Scientist: The binder covers a patch of strands, loops and helix edges on phenylacetate-CoA oxygenase subunit PaaJ, where prolines and other nonpolar residues lie among charged ones.

The target is: MSSVPATTVVDQVRRAVASVDDPEYPGVSIADLGLVETIEVEDGSDGPVAVVGLIPTFSGCPALDMIATDVQHAVTALTDVRDCDVRWLSGPVWSTARMSPAATASLADQYTVVLRRKDGGLRCPVCGSDDVAVQSDAGPTRCRAIAWCASCRNPVEVMR

The starting design, a 64-residue minibinder, is: DDEELFQMLIAMAAENREEDFPEAYEKIPKMKNKRAKKLFLRILRIFIYYQKARKKRGEKRKKR

Co-folded model of the target and the binder:
Amino acid sequence: MSSVPATTVVDQVRRAVASVDDPEYPGVSIADLGLVETIEVEDGSDGPVAVVGLIPTFSGCPALDMIATDVQHAVTALTDVRDCDVRWLSGPVWSTARMSPAATASLADQYTVVLRRKDGGLRCPVCGSDDVAVQSDAGPTRCRAIAWCASCRNPVEVMR
Amino acid sequence: DDEELFQMLIAMAAENREEDFPEAYEKIPKMKNKRAKKLFLRILRIFIYYQKARKKRGEKRKKR
Repeated sequence: MSSVPATTVVDQVRRAVASVDDPEYPGVSIADLGLVETIEVEDGSDGPVAVVGLIPTFSGCPALDMIATDVQHAVTALTDVRDCDVRWLSGPVWSTARMSPAATASLADQYTVVLRRKDGGLRCPVCGSDDVAVQSDAGPTRCRAIAWCASCRNPVEVMR
Repeated sequence: DDEELFQMLIAMAAENREEDFPEAYEKIPKMKNKRAKKLFLRILRIFIYYQKARKKRGEKRKKR
């Protein structure tokens, strides 16, 4: 491990970014959702500038702006960071493999959200049934599928 | 009952139909299924947010 102060600043930035929640799921951080791809600190003319590369799970324009604003606020609140440049990256493509186990559990427990399995199957997070049918793919205002579990008669959201 | 309301709200979300918002505002708080209510309140909040953002950007007279 390097003893350079910039390494410490990067750790501070990483923690600040990890404190930002998805605005649709309070209590679930964007880091746990796998939205954070890169974190760098560059020496700017007026002090360190954080460069945070994010990847979206969905294309909702207002949600992306909200997340970027929250990241900028959290990072620029750090006394050792002058500015924060948030960039929405075109790759890699987000997948559920990027989510932490804690995020998966929290989404299932708090919001009845399930991840589509590798085989394409869905399992109800409430009752465990696989009698789950997608009712709507992402619409103009949502980036997640909405499904219905016929066994326990509850809605289920599906992450892509 | 809640399943019918669920299907109606899904259709609203998929079609982005503003004319259905008053009915949604009336019916969602009355849902007995807590998970469905929570889901649709989130969806409705997002709809309202998108409507406000769209009006700020594009609601200038341009047809004349």

How do they meet?

Colleague: All structures and outcomes here are a prediction model's expectations, and real binding may differ. The binder's helix 1 lies across target Q135, I146 and W148, while its helix 3 runs from target P155 and E157 toward P62 and M66.

Scientist: In helix 1, binder E3 forms a salt bridge with target R153 and both touches and hydrogen-bonds to W148. What does E3K do?

Colleague: The mutant ranks better and becomes the baseline, the design that further substitutions build on. K3 keeps only the packing against W148. Elsewhere, binder F6 reaches target A147 and binder R42 pairs with target E24, though other contacts drop away. A small resettling may help, but the local contacts don't explain the gain.

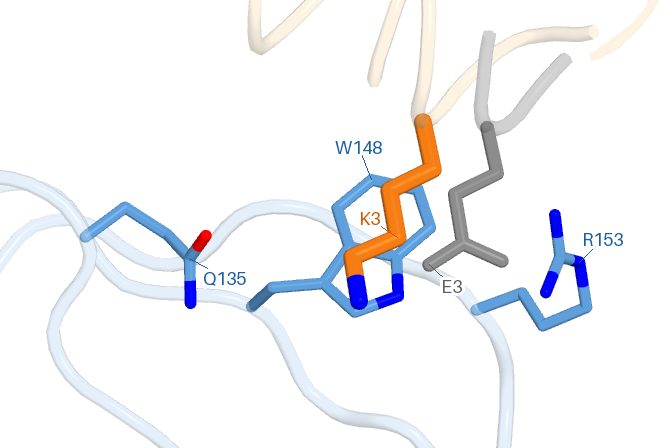
E3K beside target Q135, W148 and R153, with the old side chain gray, the new one orange and target residues blue. Only one of the repeated predictions is pictured each time, with dashes for its possible hydrogen bonds; the text follows the consensus of the predictions, so the two can differ.

Scientist: Binder D1 forms a salt bridge with target R153, and binder K38 now has no stable partner. What about D1N+K38R?

Colleague: It ranks worse. N1 only grazes R153, R38 rests against target Y111, and binder R42 loses its salt bridge to target E24. Neither substitution can be blamed separately.

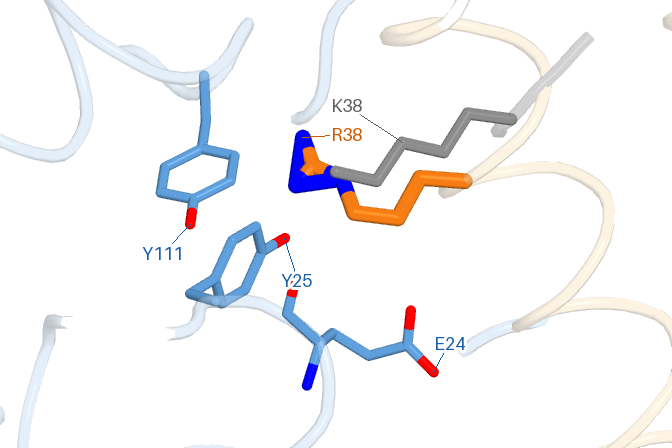
K38R with target E24, Y25 and Y111.

Scientist: L9, in helix 1, just brushes target P140. How does L9I fare?

Colleague: By the model, it is less likely to bind. I9 has no lasting target contact, although binder I10 regains target I146. Isoleucine branches close to the backbone, which may suit this helix less well.

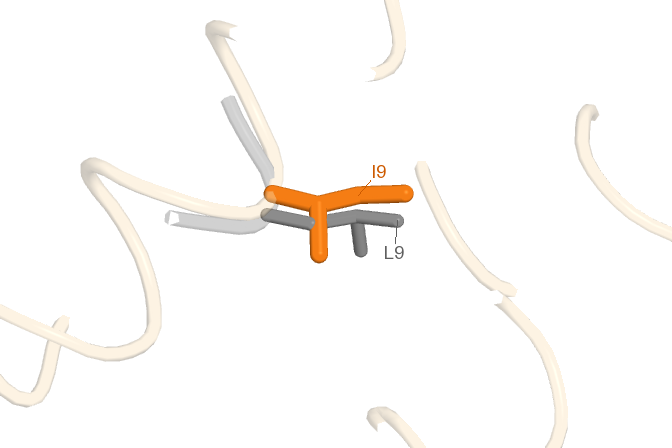
L9I, with the old binder laid onto the new pose and no target residue close enough to draw.

Scientist: And K3A, where the binder's lysine leans on target W148?

Colleague: That ranks worse. A3 loses touch with the target, and among other shifts, binder F6 leaves target A147 and binder I10 leaves target Q135. A side chain long enough to reach W148 probably helps seat helix 1.

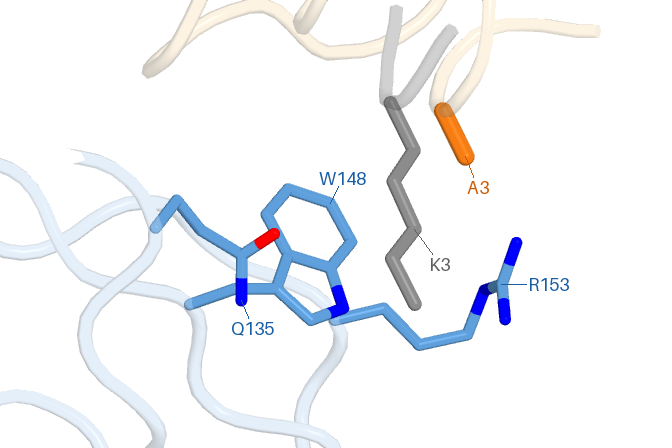
K3A with target Q135, W148 and R153.

Scientist: What if binder L9, with its faint contact to target P140, becomes aromatic through L9F?

Colleague: The mutant ranks far worse, and the model cannot place it on the target with confidence. Since leucine hardly meets the target, its shape may matter mainly for the binder's own packing.

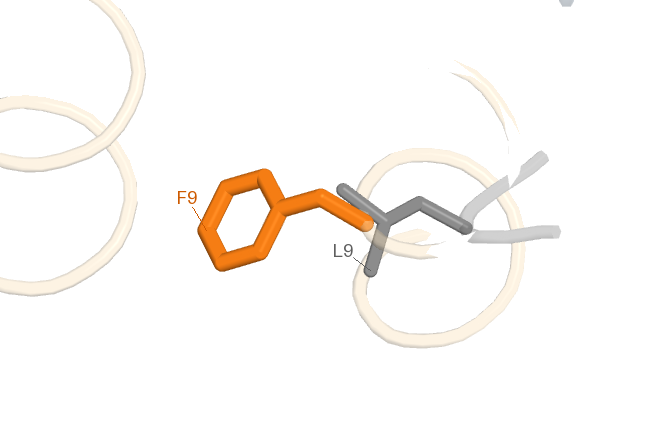
L9F, with no target residue close enough to draw.

Scientist: A36, in helix 3, sits against target P155. What happens with A36E?

Colleague: Binding becomes far less likely, by the model, and no reliable arrangement of the complex emerges. Glutamate probably brings too much bulk and charge to a snug spot against the proline ring.

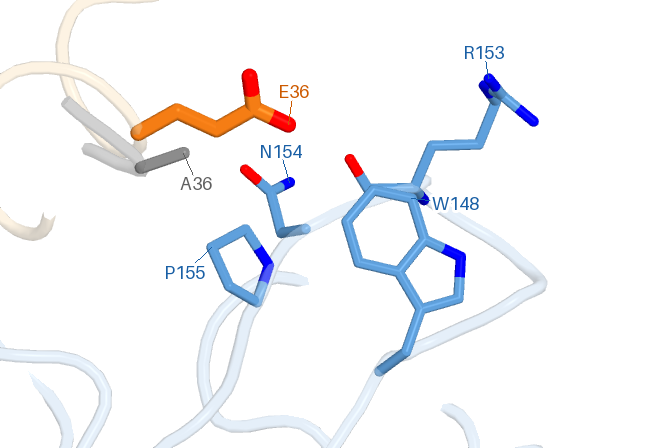
A36E with target W148, R153, N154 and P155.

Scientist: Binder A13, in helix 1, touches target P140. How about A13W?

Colleague: It ranks worse. W13 covers target G139 as well as P140, and helix 3 gains hydrogen bonds, but binder F6 and I10 lose target A147 and Q135 respectively. The large ring may nudge helix 1 out of place.

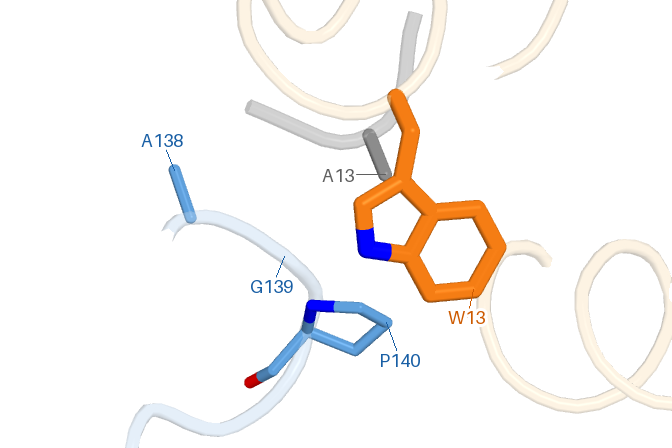
A13W with target A138, G139 and P140, the old binder laid onto the new pose.

Scientist: Take A13V+L39F. A13 meets target P140, while L39, in helix 3, lies against target P155 and E157.

Colleague: This mutant is more likely to bind, by the model, and both substitutions join E3K in the baseline. V13 stays on P140, while F39 keeps leucine's partners and adds target T112 and V156. Binder R35 and Y50 gain hydrogen bonds to target T112 and E24 respectively. The ring plausibly fills its space better, though the credit belongs to the pair.

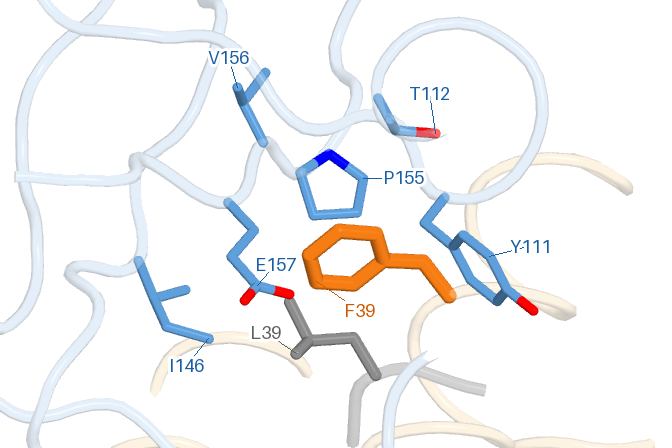
L39F with target Y111, T112, I146, P155, V156 and E157.

Scientist: One turn along, binder I43 rests on target P140. What does I43F do?

Colleague: It ranks better and is carried into the baseline. F43 spans target P140 and I146, so the broader nonpolar side chain likely helps by covering loop and strand together.

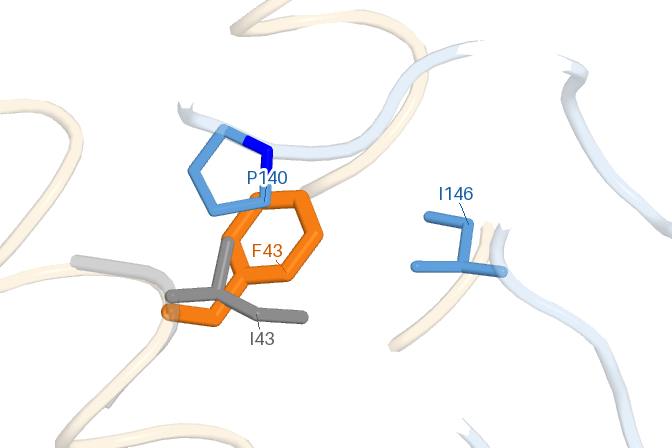
I43F with target P140 and I146.

Scientist: Binder F6 contacts target Q135, I146, A147, W148 and P155, and binder I46 contacts target P140 and T141. What about F6L+I46V?

Colleague: The ranking is about the same, so the baseline stays. L6 retains I146, W148 and P155, V46 retains P140, and binder I10 picks up target S136. The smaller residues seem to preserve the nonpolar contacts that matter.

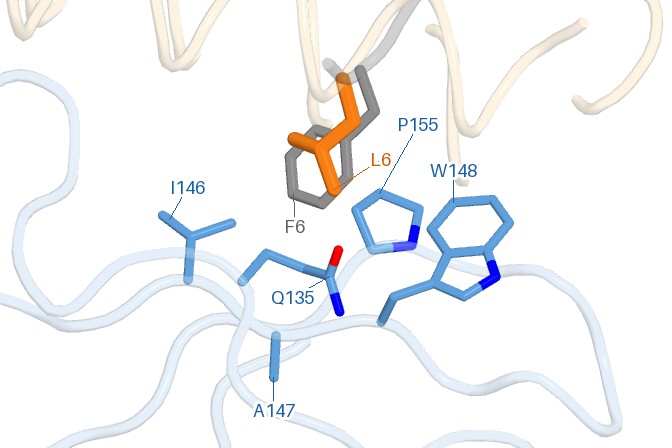
F6L with target Q135, I146, A147, W148 and P155.

Scientist: Binder F39 nestles among target T112, P155, V156 and E157. How does F39H compare?

Colleague: It ranks far worse. H39 hydrogen-bonds to T112 and touches target Y111 and P155, but lets go of V156 and E157. Binder A36 also comes off P155. A smaller, polar ring apparently cannot replace phenylalanine's packing, even with a hydrogen bond.

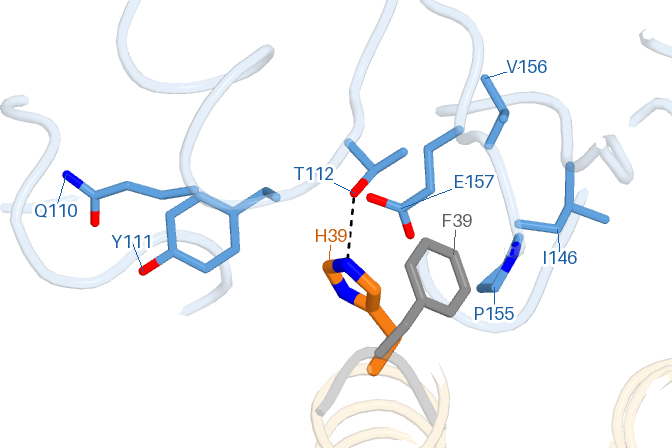
F39H with nearby target residues, including Y111, T112, P155, V156 and E157.

Scientist: In this baseline, binder K38 hydrogen-bonds to the backbone of target Q110. What does K38R do alone?

Colleague: It leaves the ranking essentially unchanged and isn't kept. Arginine makes the same bond, suggesting that either long, positive side chain serves.

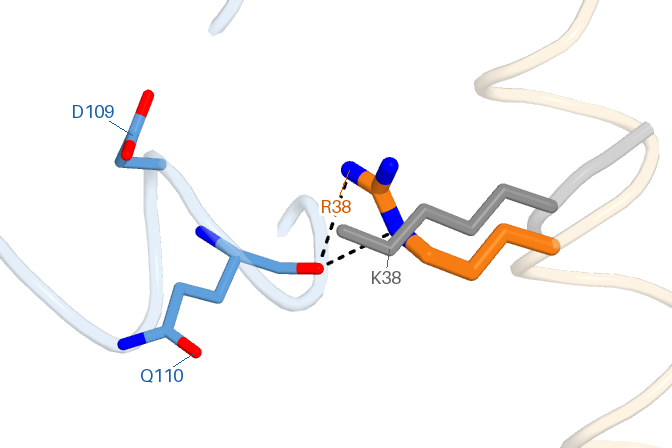
K38R with target D109 and Q110.

Scientist: And F43Q+I46L? F43 covers target P140 and I146, and the binder's I46 meets target P140 and T141.

Colleague: By the model, that pair is less likely to bind. Q43 only skims target P140, I146 and E157, while L46 holds P140 alone. Thinner nonpolar packing is a likely cause, but this mutant cannot separate the substitutions.

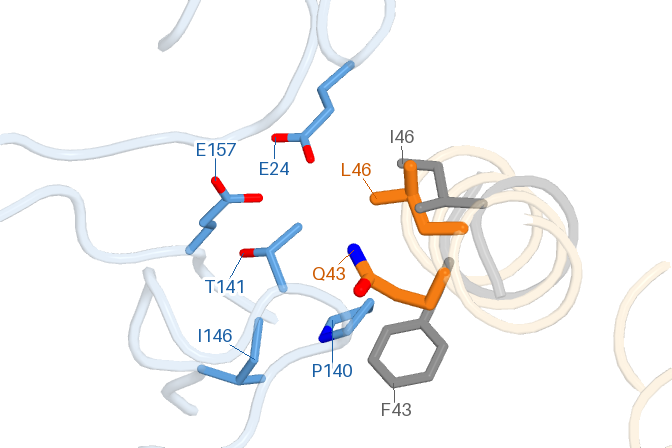
F43Q+I46L with target E24, P140, T141, I146 and E157.

Scientist: Farther along helix 3, Y49 lies against target M66. What comes of Y49F?

Colleague: It ranks about level, and the baseline keeps tyrosine. F49 touches target P62 as well as M66, so the hydroxyl looks dispensable.

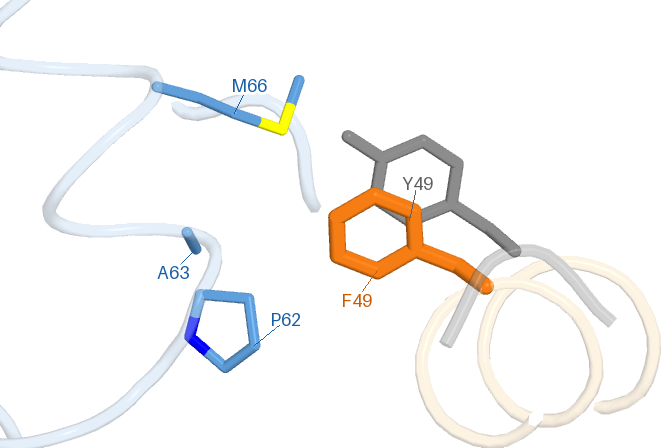
Y49F with target P62, A63 and M66.

Scientist: What about F43Q by itself, replacing the ring on target P140 and I146?

Colleague: That ranks far worse. Q43 keeps P140 and hydrogen-bonds to target E157, but loses I146, and binder K38 loses its bond to target Q110. The polar contact seems a poor trade for nonpolar coverage. I46L apparently softened the damage earlier, though the contacts don't show how.

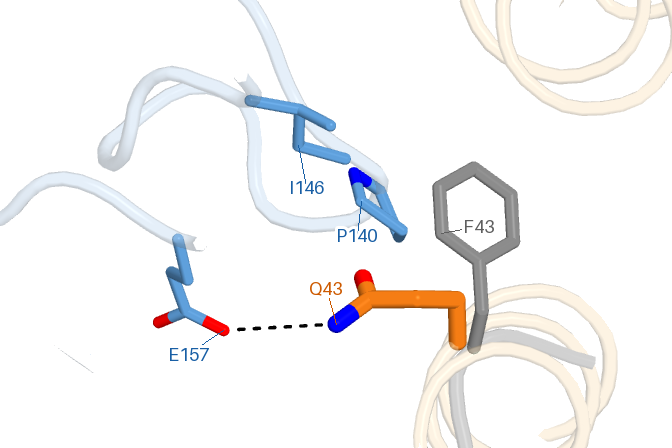
F43Q with target P140, I146 and E157.

Scientist: And F43G, at that same contact with target P140 and I146?

Colleague: The model makes it far less likely to bind. G43 scarcely reaches P140, and binder N33, R35 and A36 lose contacts along target R153 to P155. Glycine probably leaves a gap and may also loosen the helix.

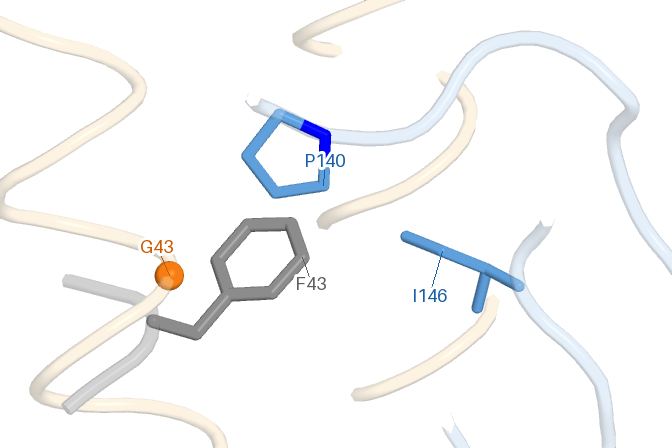
F43G with target P140 and I146.

Scientist: Binder D1 still pairs with target R153. What does D1N do alone?

Colleague: The ranking hardly moves, so D1 stays. N1 makes only glancing contact with R153, which suggests this terminal salt bridge adds little. D1N and K38R are each neutral here, so their earlier joint penalty may reflect the combination or the older baseline.

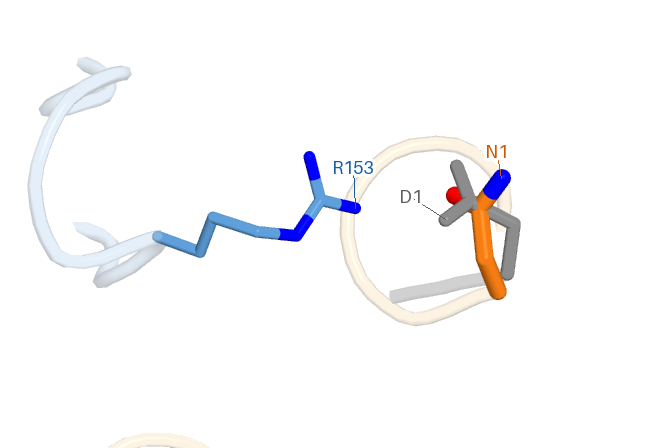
D1N with target R153.

Scientist: Which design comes out best overall?

Colleague: E3K+A13V+L39F+I43F, which ranks far better than the start and has a confidently predicted interface.

Its sequence is: DDKELFQMLIAMVAENREEDFPEAYEKIPKMKNKRAKKFFLRFLRIFIYYQKARKKRGEKRKKR

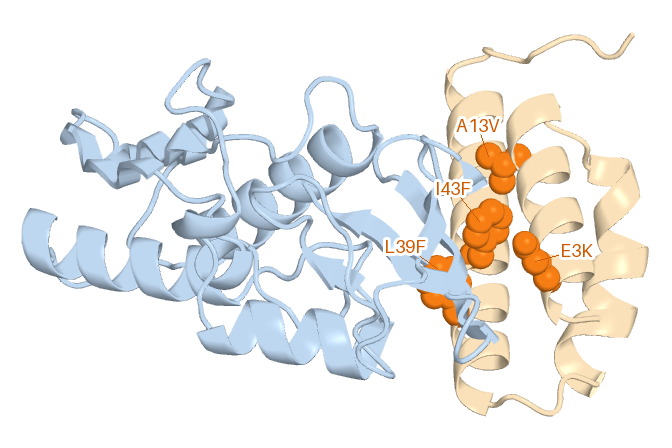
The whole final complex, with the target pale blue, the binder pale orange and the side chains of E3K+A13V+L39F+I43F as orange spheres.

Scientist: So what does this target want from a binder?

Colleague: The predictions favor a nonpolar center on helix 3: phenylalanine at 39 against target T112, P155 and V156, phenylalanine at 43 across target P140 and I146, and a small alanine at 36 against P155. On helix 1, they favor lysine at 3 beside target W148, a hydrophobic residue at 6, leucine at 9 and a compact residue such as valine at 13.

Polar contacts surround that center, including binder Q7 with target Q135, binder R35 with target T112 and binder R42 with target E157, though no mutant tests those positions directly. Conservative substitutions are tolerated singly at binder positions 1, 38 and 49, and jointly at 6 and 46.

The predictions argue against polar residues at 39 or 43, even when they add a hydrogen bond, and against glycine at 43, glutamate at 36, tryptophan at 13, alanine at 3, and isoleucine or phenylalanine at 9.